A nanobody against bacterial ribosomal protein bS6

The starting design is a 113-residue nanobody that lies across the strands and neighbouring loops of its target, the bacterial small ribosomal subunit protein bS6. All structures and effects on binding described here are inferred by computation, and none has been observed.

Target: MERKYEGCFLLRGDLSDDEVEKEADFIERSILNEGGNIVKKELWGRKTLAYPIKKMEEAVYYLFYFTAPPDAIARIEDHFRRKENILRYLILQRKKLPEGEEVNAGTKSQ

Starting nanobody: QVQLQESGGGLVQPGGSLRLSCAASGTPISLLIMGWYRQAPGKERELVASITIGGSTDYAESVEGRFTISRDNVKNTLYLQMNSLKPEDTAMYYCRDILFGSWGQGTQVTVSS

This is the structural model for those sequences.
Amino acid sequence: MERKYEGCFLLRGDLSDDEVEKEADFIERSILNEGGNIVKKELWGRKTLAYPIKKMEEAVYYLFYFTAPPDAIARIEDHFRRKENILRYLILQRKKLPEGEEVNAGTKSQ
Amino acid sequence: QVQLQESGGGLVQPGGSLRLSCAASGTPISLLIMGWYRQAPGKERELVASITIGGSTDYAESVEGRFTISRDNVKNTLYLQMNSLKPEDTAMYYCRDILFGSWGQGTQVTVSS
Repeated sequence: MERKYEGCFLLRGDLSDDEVEKEADFIERSILNEGGNIVKKELWGRKTLAYPIKKMEEAVYYLFYFTAPPDAIARIEDHFRRKENILRYLILQRKKLPEGEEVNAGTKSQ
Repeated sequence: QVQLQESGGGLVQPGGSLRLSCAASGTPISLLIMGWYRQAPGKERELVASITIGGSTDYAESVEGRFTISRDNVKNTLYLQMNSLKPEDTAMYYCRDILFGSWGQGTQVTVSS
């Protein structure tokens, strides 16, 4: 039984564009490897943090909308435990996700 | 640091409506995962509604269909529209930035004849 999730990932603000995409690929593979499916990815870009995390005053916000079995969430989160470039993440179950359009890095909307 | 200030609480009769507001400062509310919590006397705080960065909402079963969470990104304000209020909705209501953990001071809602 699959559930719908929104994952908010805050990546280090000092990453290059290529490094951001490498982390996004890692997040995607972590979801896929645990039996999930990607619905949509949204790169929101570099934003000022409400307070510094690991001395970073900015983070790159990356949103993942995905489905997964509920028991996979803990295993997916285990992939992120030692990733220094992921400052923070929060995965929340949702009743609805955006339509299944995939959006590559660099979405134009604010 | 995110600072949160609730308003809009008060005394209302059963069946009435109230709209709570939570003004945020320090960061755009569109970059936060926000929630409304409530705490009745002798109870733990419970999440009653949440809204994610992407705008997806979720509700506690006890309030679904009666409460609506929303945000105004221009005014940087979170709202809770509470309709069909019941005595069991009486509580201190708090807004929270779930992503970073900040709490507001709370606003009292009392549903009583």

Residues are numbered sequentially along each chain, not by an antibody scheme. The binder's CDR3 places Ile98, Leu99 and Phe100 on a largely hydrophobic surface that includes the target's Leu10, Tyr51 and Leu90. CDR1 rests against target Cys8, Lys47 and Ala50. CDR2 meets target Trp44 and Tyr61 and hydrogen bonds to Glu6 and Arg94, while the binder's framework residue Glu64 forms a salt bridge with target Lys95. Each mutant is made from, and compared with, the best design so far, called the incumbent.

1. What does Phe100→His do in CDR3? The mutant underperforms in silico. The binder's phenylalanine lies against target Leu10, Leu49, Ala50 and Tyr51, whereas the histidine version has no reliable placement. A smaller, more polar ring probably suits this oily patch less well.

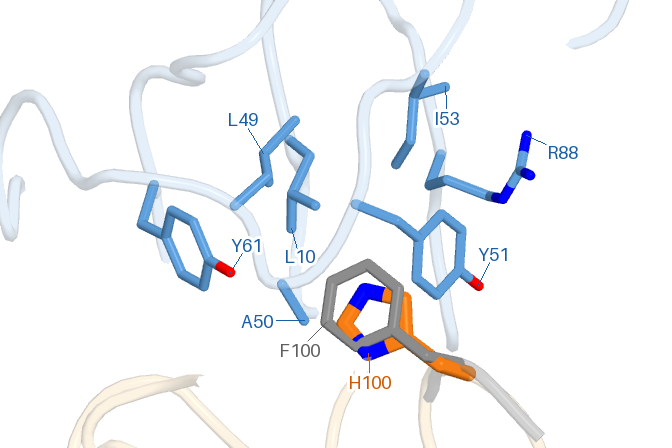
Phe100→His near target Leu10, Leu49, Ala50 and Tyr51, with the old side chain gray, the new one orange and target residues blue, as in all the close-ups. Only one of the repeated predictions is pictured each time, with dashes for its possible hydrogen bonds; a bond that most other predictions lack is treated as absent in the text.

2. Does Asp58→Glu, in CDR2, make a difference? Predicted affinity is about the same. Aspartate leans on target Arg94; the longer glutamate also reaches Lys95 and hydrogen bonds to the backbone of Lys95 and Lys96. Either acid suits this basic loop, but the added contacts bring no clear gain, and the incumbent stays.

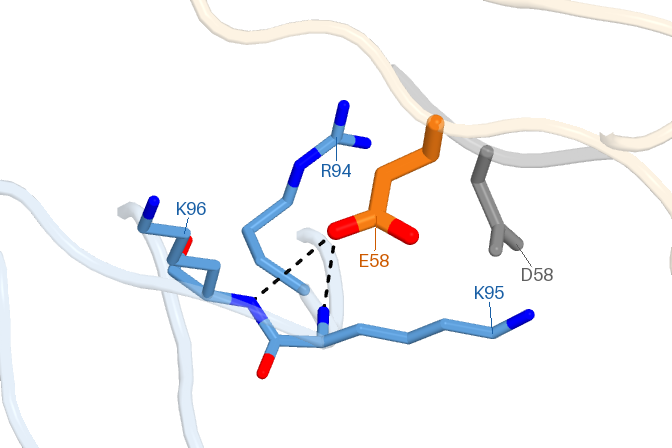
Asp58→Glu beside target Arg94, Lys95 and Lys96.

3. What comes of Thr52→Ser + Gly54→Ser, both in CDR2? The predicted effect is neutral. The binder's Ser52 keeps threonine's hydrogen bond to target Glu6 but loses the packing against it. Where glycine grazes target Leu63 and Tyr65, Ser54 grazes Glu6, Trp44 and Tyr65, and binder Glu64 settles against target Lys95. The substitutions may each be harmless or may cancel out; the pair is not kept.

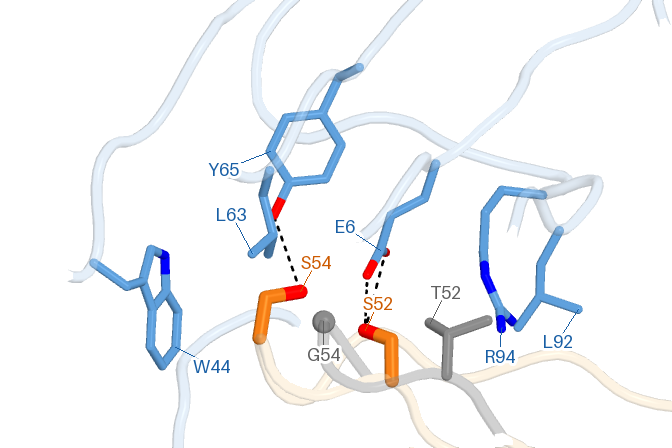
Thr52→Ser + Gly54→Ser near target Glu6, Trp44, Leu63 and Tyr65.

4. How does Ile53→Arg fare in the same loop? Predicted affinity decreases sharply. The binder's isoleucine sits against target Trp44 and Tyr61, and with arginine the complex cannot be modelled with confidence. A long, charged side chain is plausibly a poor match for a site that accommodates a compact hydrocarbon.

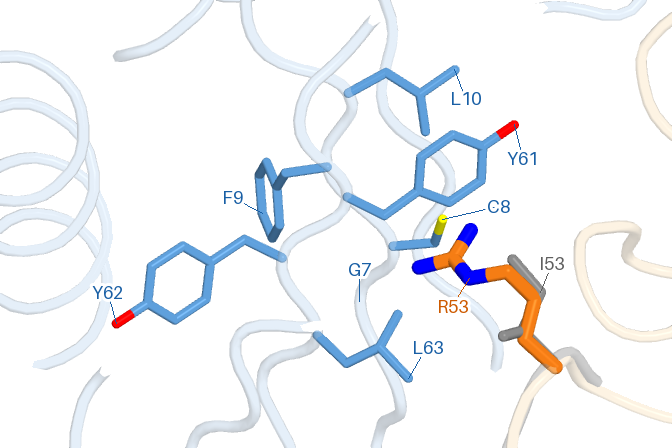
Ile53→Arg, overlaid on the earlier design's pose, near target Cys8, Tyr61 and Leu63.

5. What about Ile53→Leu + Leu99→Tyr, in CDR2 and CDR3? This mutant is far less likely to bind, by the model. No dependable pose replaces the contacts of binder Ile53 with target Trp44 and Tyr61, or of binder Leu99 with target Leu10, Arg88 and Leu90. Leucine branches differently from isoleucine, and tyrosine adds bulk and a hydroxyl. Either could spoil the fit, and the blame cannot be divided.

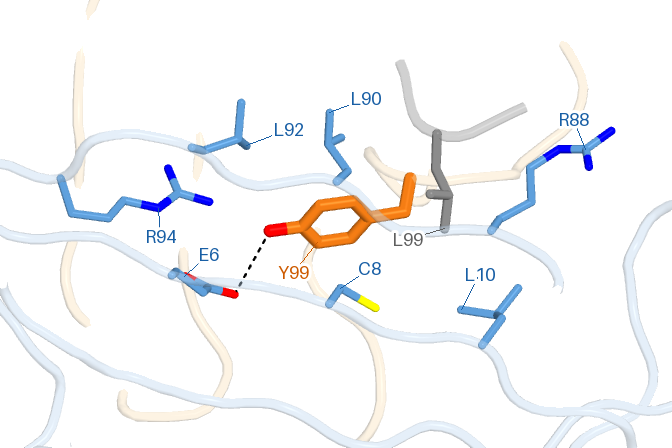
Leu99→Tyr near target Cys8, Leu10, Arg88 and Leu90.

6. What happens with Thr52→Lys in CDR2? The predicted effect is strongly negative. The binder's threonine both touches and hydrogen bonds to target Glu6. Lysine might seem a natural partner for that acid, yet the mutant's placement is uncertain. A short hydroxyl side chain may simply fit the space better.

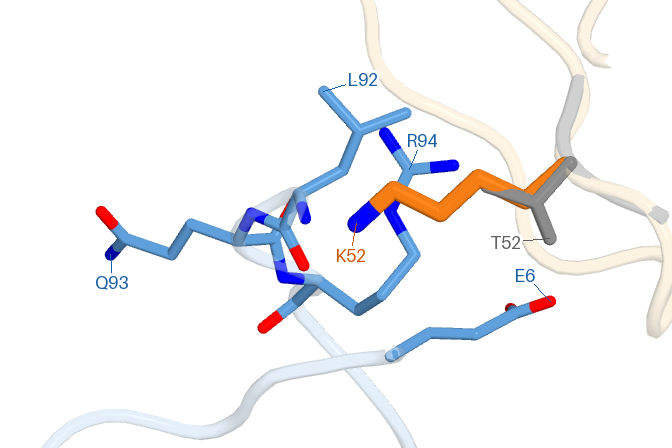
Thr52→Lys, overlaid on the earlier design's pose, near target Glu6, Leu92, Gln93 and Arg94.

7. Does Ser30→Pro, in CDR1, matter? The mutant underperforms in silico. The binder's serine has no steady contact with the target, so lost contacts cannot explain why the proline version lacks a trustworthy pose. Proline restricts the backbone and may reshape the loop.

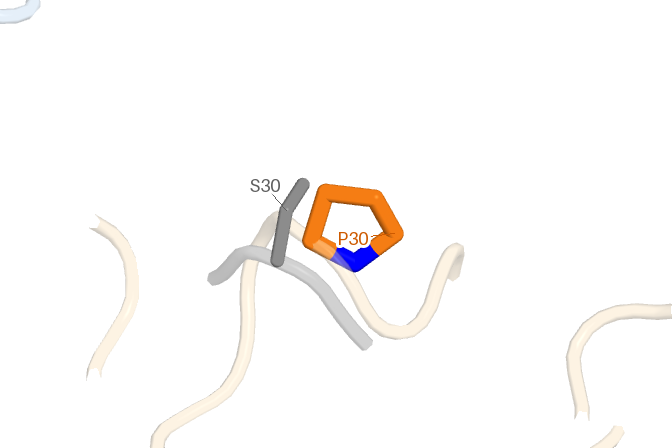
Ser30→Pro, with no target residue near enough to be drawn.

8. Where does Ser30→Arg + Ile51→Leu lead? Predicted affinity decreases greatly, and no convincing pose emerges. In the incumbent, Ser30 makes no lasting target contact and CDR2's Ile51 only brushes target Arg94, so the contacts say little. An indirect effect on loop shape is possible, from either substitution.

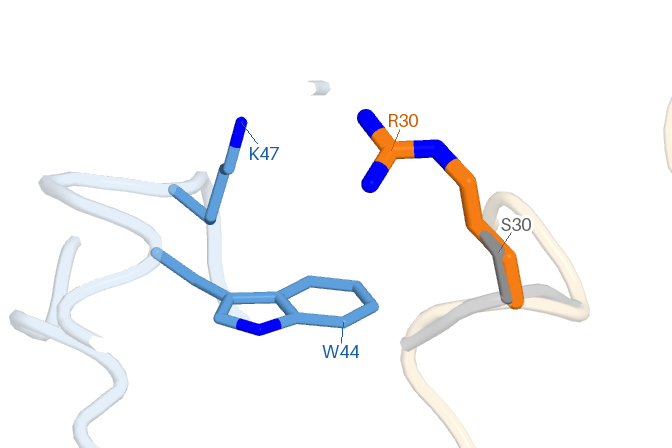
Ser30→Arg, overlaid on the earlier design's pose, near target Trp44 and Lys47.

9. How does the model take Asp58→Asn? It finds the mutant much less likely to bind. The binder's aspartate lies against target Arg94, while asparagine leaves the pose unresolved. The two are nearly the same size, which suggests that the negative charge helps a short side chain at this basic loop.

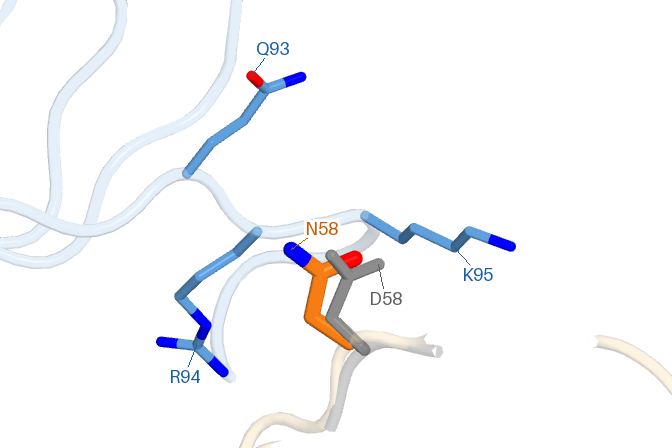
Asp58→Asn beside target Gln93, Arg94 and Lys95.

10. What is the effect of Ile33→Val, in CDR1? The mutant outperforms the incumbent in silico and takes its place. Isoleucine touches target Cys8, whereas valine, one carbon smaller, touches Leu90. The position stays hydrophobic, and the trimmed side chain may let the binder sit more comfortably on the strands.

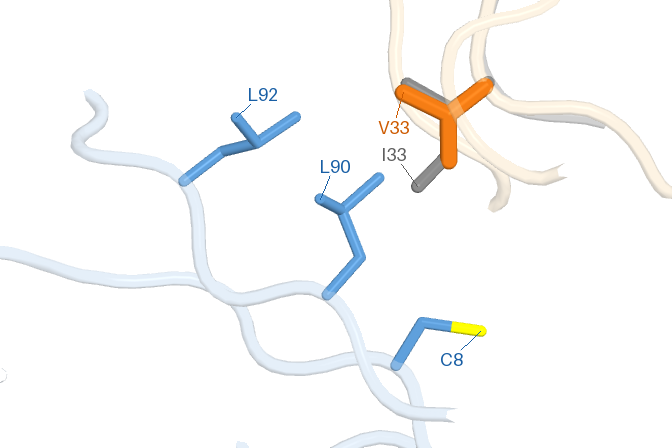
Ile33→Val near target Cys8, Leu90 and Leu92.

11. With Val33 in place, what does Gly54→Ser + Ile98→Met do? Predicted affinity increases, and both substitutions are carried forward. The binder's Gly54 now meets target Glu6 through its backbone; serine bonds to that acid through its side chain and rests against target Tyr65. In CDR3, the longer, flexible methionine trades target Leu90 for Leu92, and neighbouring binder Leu99 picks up target Cys8. Both changes make chemical sense, but neither can be credited alone.

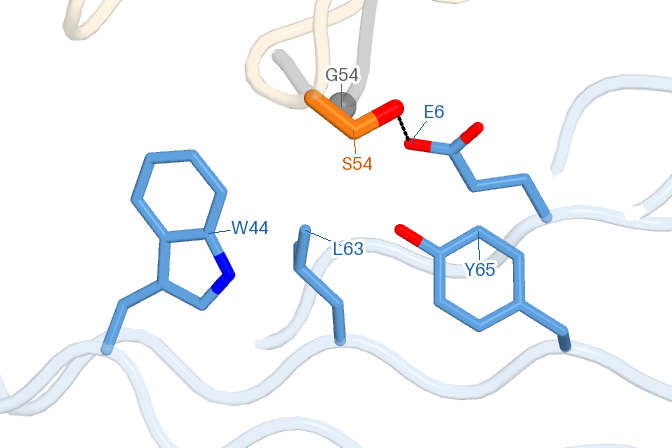
Gly54→Ser near target Glu6, Trp44, Leu63 and Tyr65.

12. How does Thr52→Lys behave in this new setting? The predicted effect is negative. Lysine still touches target Glu6 and Arg94 and reaches Leu92 and the Gln93 backbone, but threonine's hydrogen bond to Glu6 is gone. The binder's Ser50 and Ser56 lose hydrogen bonds to target Arg94, and its Asp58 loses a salt bridge to target Lys95. New bonds from binder Ser54 to target Arg94, and from the binder's Leu31 backbone to target Tyr61, apparently fail to compensate.

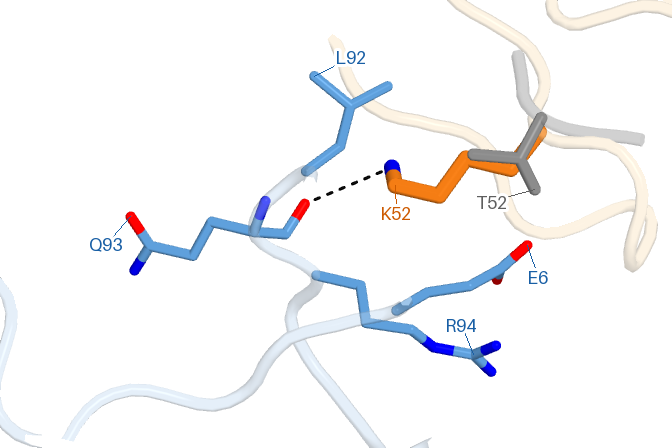
Thr52→Lys near target Glu6, Leu92, Gln93 and Arg94.

13. What does Asp58→Trp bring? The mutant underperforms in silico by a wide margin. Aspartate's salt bridge with target Lys95 gives way to glancing contact with Gln93 and Arg94. Binder Ser50 also loses its bond to Arg94, though the binder's Leu31 backbone gains one to target Tyr61. The bulky ring seems to find little to hold on this polar loop.

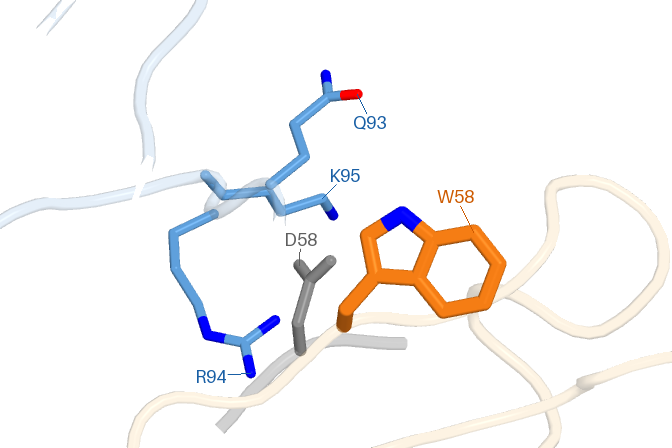
Asp58→Trp beside target Gln93, Arg94 and Lys95.

14. And Ser50→Arg, at the start of CDR2? By the model, it is far less likely to bind. Serine hydrogen bonds to target Arg94; arginine turns instead to target Leu92 and the Gln93 backbone. The binder's Leu31 again bonds to target Tyr61, but its Thr52 and Ser56 lose contacts with Arg94, and its Ser54 lets go of target Glu6. A large cation beside the target's own arginine probably unsettles the whole network.

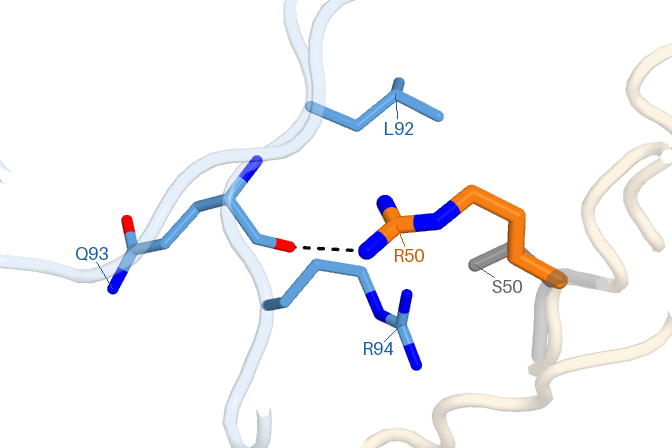
Ser50→Arg near target Leu92, Gln93 and Arg94.

15. What follows from Leu99→Phe in CDR3? Predicted affinity decreases steeply. Phenylalanine keeps leucine's contacts with target Cys8 and Leu10 and adds Arg88, Tyr89 and Leu90, but the binder's Phe100 comes away from target Leu49. Touching more is evidently not the same as fitting better. The ring may crowd its neighbour, a reading consistent with the earlier mutant containing Tyr99.

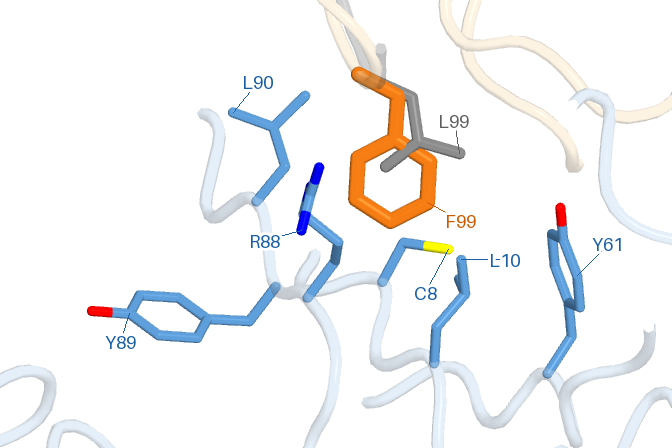
Leu99→Phe near target Cys8, Leu10, Arg88, Tyr89 and Leu90.

16. What does Leu31→Phe do in CDR1? The predicted effect is positive, and this mutant becomes the incumbent. Like leucine, phenylalanine lies against target Lys47, and its backbone now bonds to target Tyr61. Binder Asp58 gains a bond to the target's Lys95 backbone, while binder Thr52 leaves target Arg94. The Tyr61 bond also appears in mutants that lose, so a broad ring against lysine's hydrocarbon stem may be the better explanation.

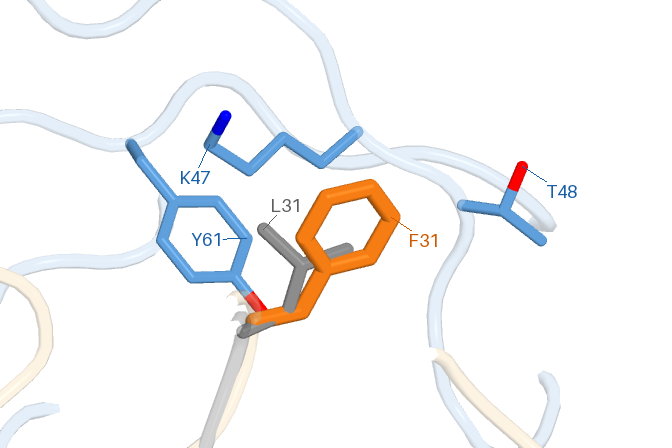
Leu31→Phe near target Lys47, Thr48 and Tyr61.

17. How does Phe31→Asn + Asp58→Gln compare? Predicted affinity is essentially unchanged, so the incumbent stands. The binder's Asn31 retains target Lys47 and Tyr61 and adds a bond to the Thr48 backbone. Its Gln58 gives up the salt bridge but lies along target Arg94 and Lys95, bonding to the backbone of Gln93 and Lys95. The binder's Thr57 gains a backbone bond to Arg94, while its Ser50 and Ser56 lose bonds there and its Ser54 loses target Glu6. Gains and losses may balance; in this combination, at least, position 58 can do without a charge.

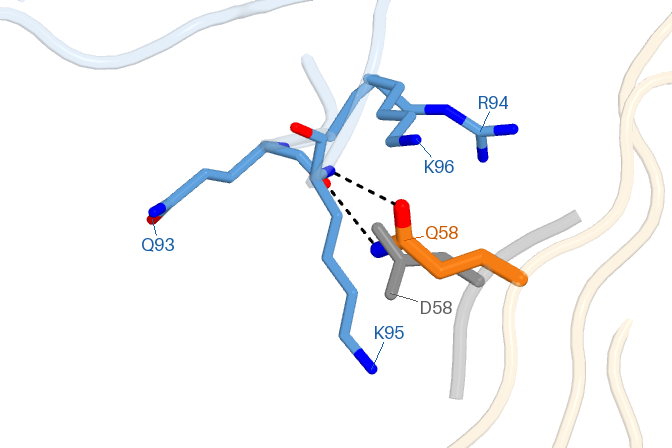
Asp58→Gln beside target Gln93, Arg94, Lys95 and Lys96.

18. What is the result of Ser56→Asp + Tyr59→Val, both in CDR2? The mutant is less likely to bind, by the model. The binder's Asp56 replaces serine's hydrogen bonds to target Arg94 with a salt bridge, but brings its charge close to the similarly negative target Glu6. Binder Val59 preserves tyrosine's backbone bond to target Lys95, while binder Asp58 loses its contacts with Arg94 and the Lys95 backbone. Repulsion is a plausible cause, though valine may contribute.

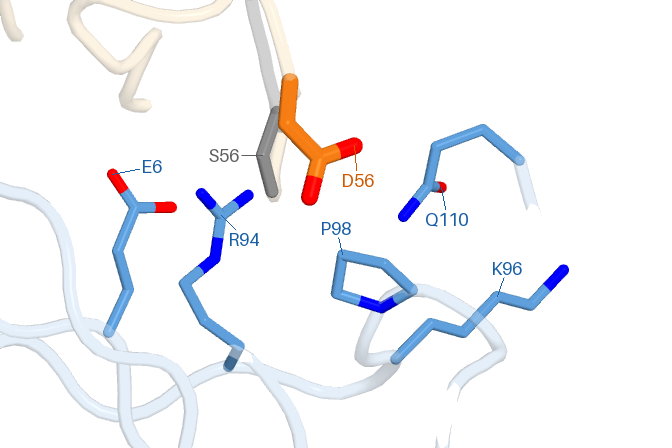
Ser56→Asp near target Glu6, Arg94 and Lys96.

19. How does Phe31→Ser turn out? It underperforms in silico. Serine keeps the backbone bond to target Tyr61 but no longer reaches target Lys47. Since phenylalanine, leucine and asparagine all touch that lysine, serine is probably too short.

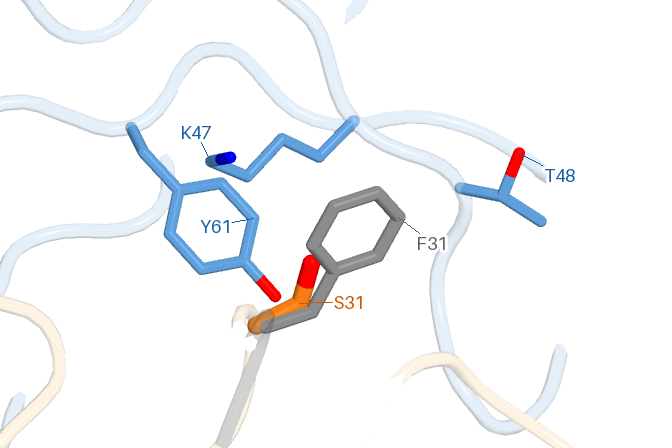
Phe31→Ser near target Lys47, Thr48 and Tyr61.

The best design overall is mutant 16, carrying Leu31→Phe + Ile33→Val + Gly54→Ser + Ile98→Met. It far outperforms the starting design in silico, and its interface is predicted with confidence.

Final nanobody: QVQLQESGGGLVQPGGSLRLSCAASGTPISFLVMGWYRQAPGKERELVASITISGSTDYAESVEGRFTISRDNVKNTLYLQMNSLKPEDTAMYYCRDMLFGSWGQGTQVTVSS

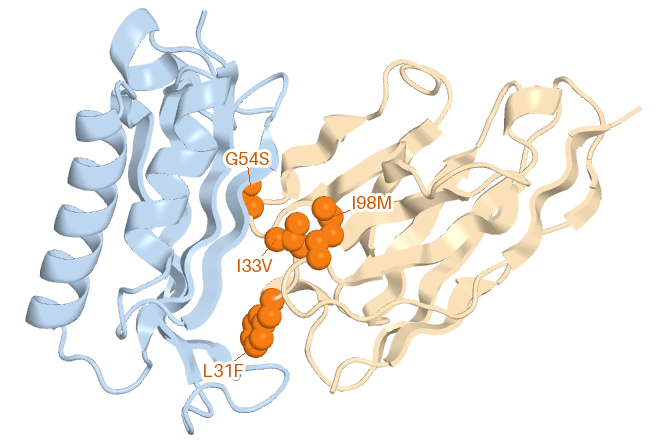
The whole final complex, with the target pale blue, the binder pale orange and side chains that differ from the start as orange spheres.

What, then, does bS6 want from a binder? On its hydrophobic surface, the predictions favor nonpolar side chains of the right size. The binder's Phe100 covers target Leu10, Leu49, Ala50 and Tyr51, its Leu99 and Val33 meet target Leu90, and its Ile53 meets target Trp44 and Tyr61. Binder Met98, selected together with Ser54, reaches target Leu92. Binder position 31 does well with a side chain that reaches target Lys47, and phenylalanine is preferred to leucine or serine.

Around target Glu6 and Arg94, the predictions favor small hydroxyl side chains: the binder's Ser50, Thr52, Ser54 and Ser56. Toward target Lys95 they favor an acid at binder position 58, supported by Glu64, although glutamine is tolerated alongside Asn31.

The predictions argue against long cations at binder positions 50, 52 and 53, an aromatic ring at 99, histidine at 100, asparagine or tryptophan at 58, and proline at 30. More tentatively, they also discourage an acid at binder position 56, close to the target's Glu6.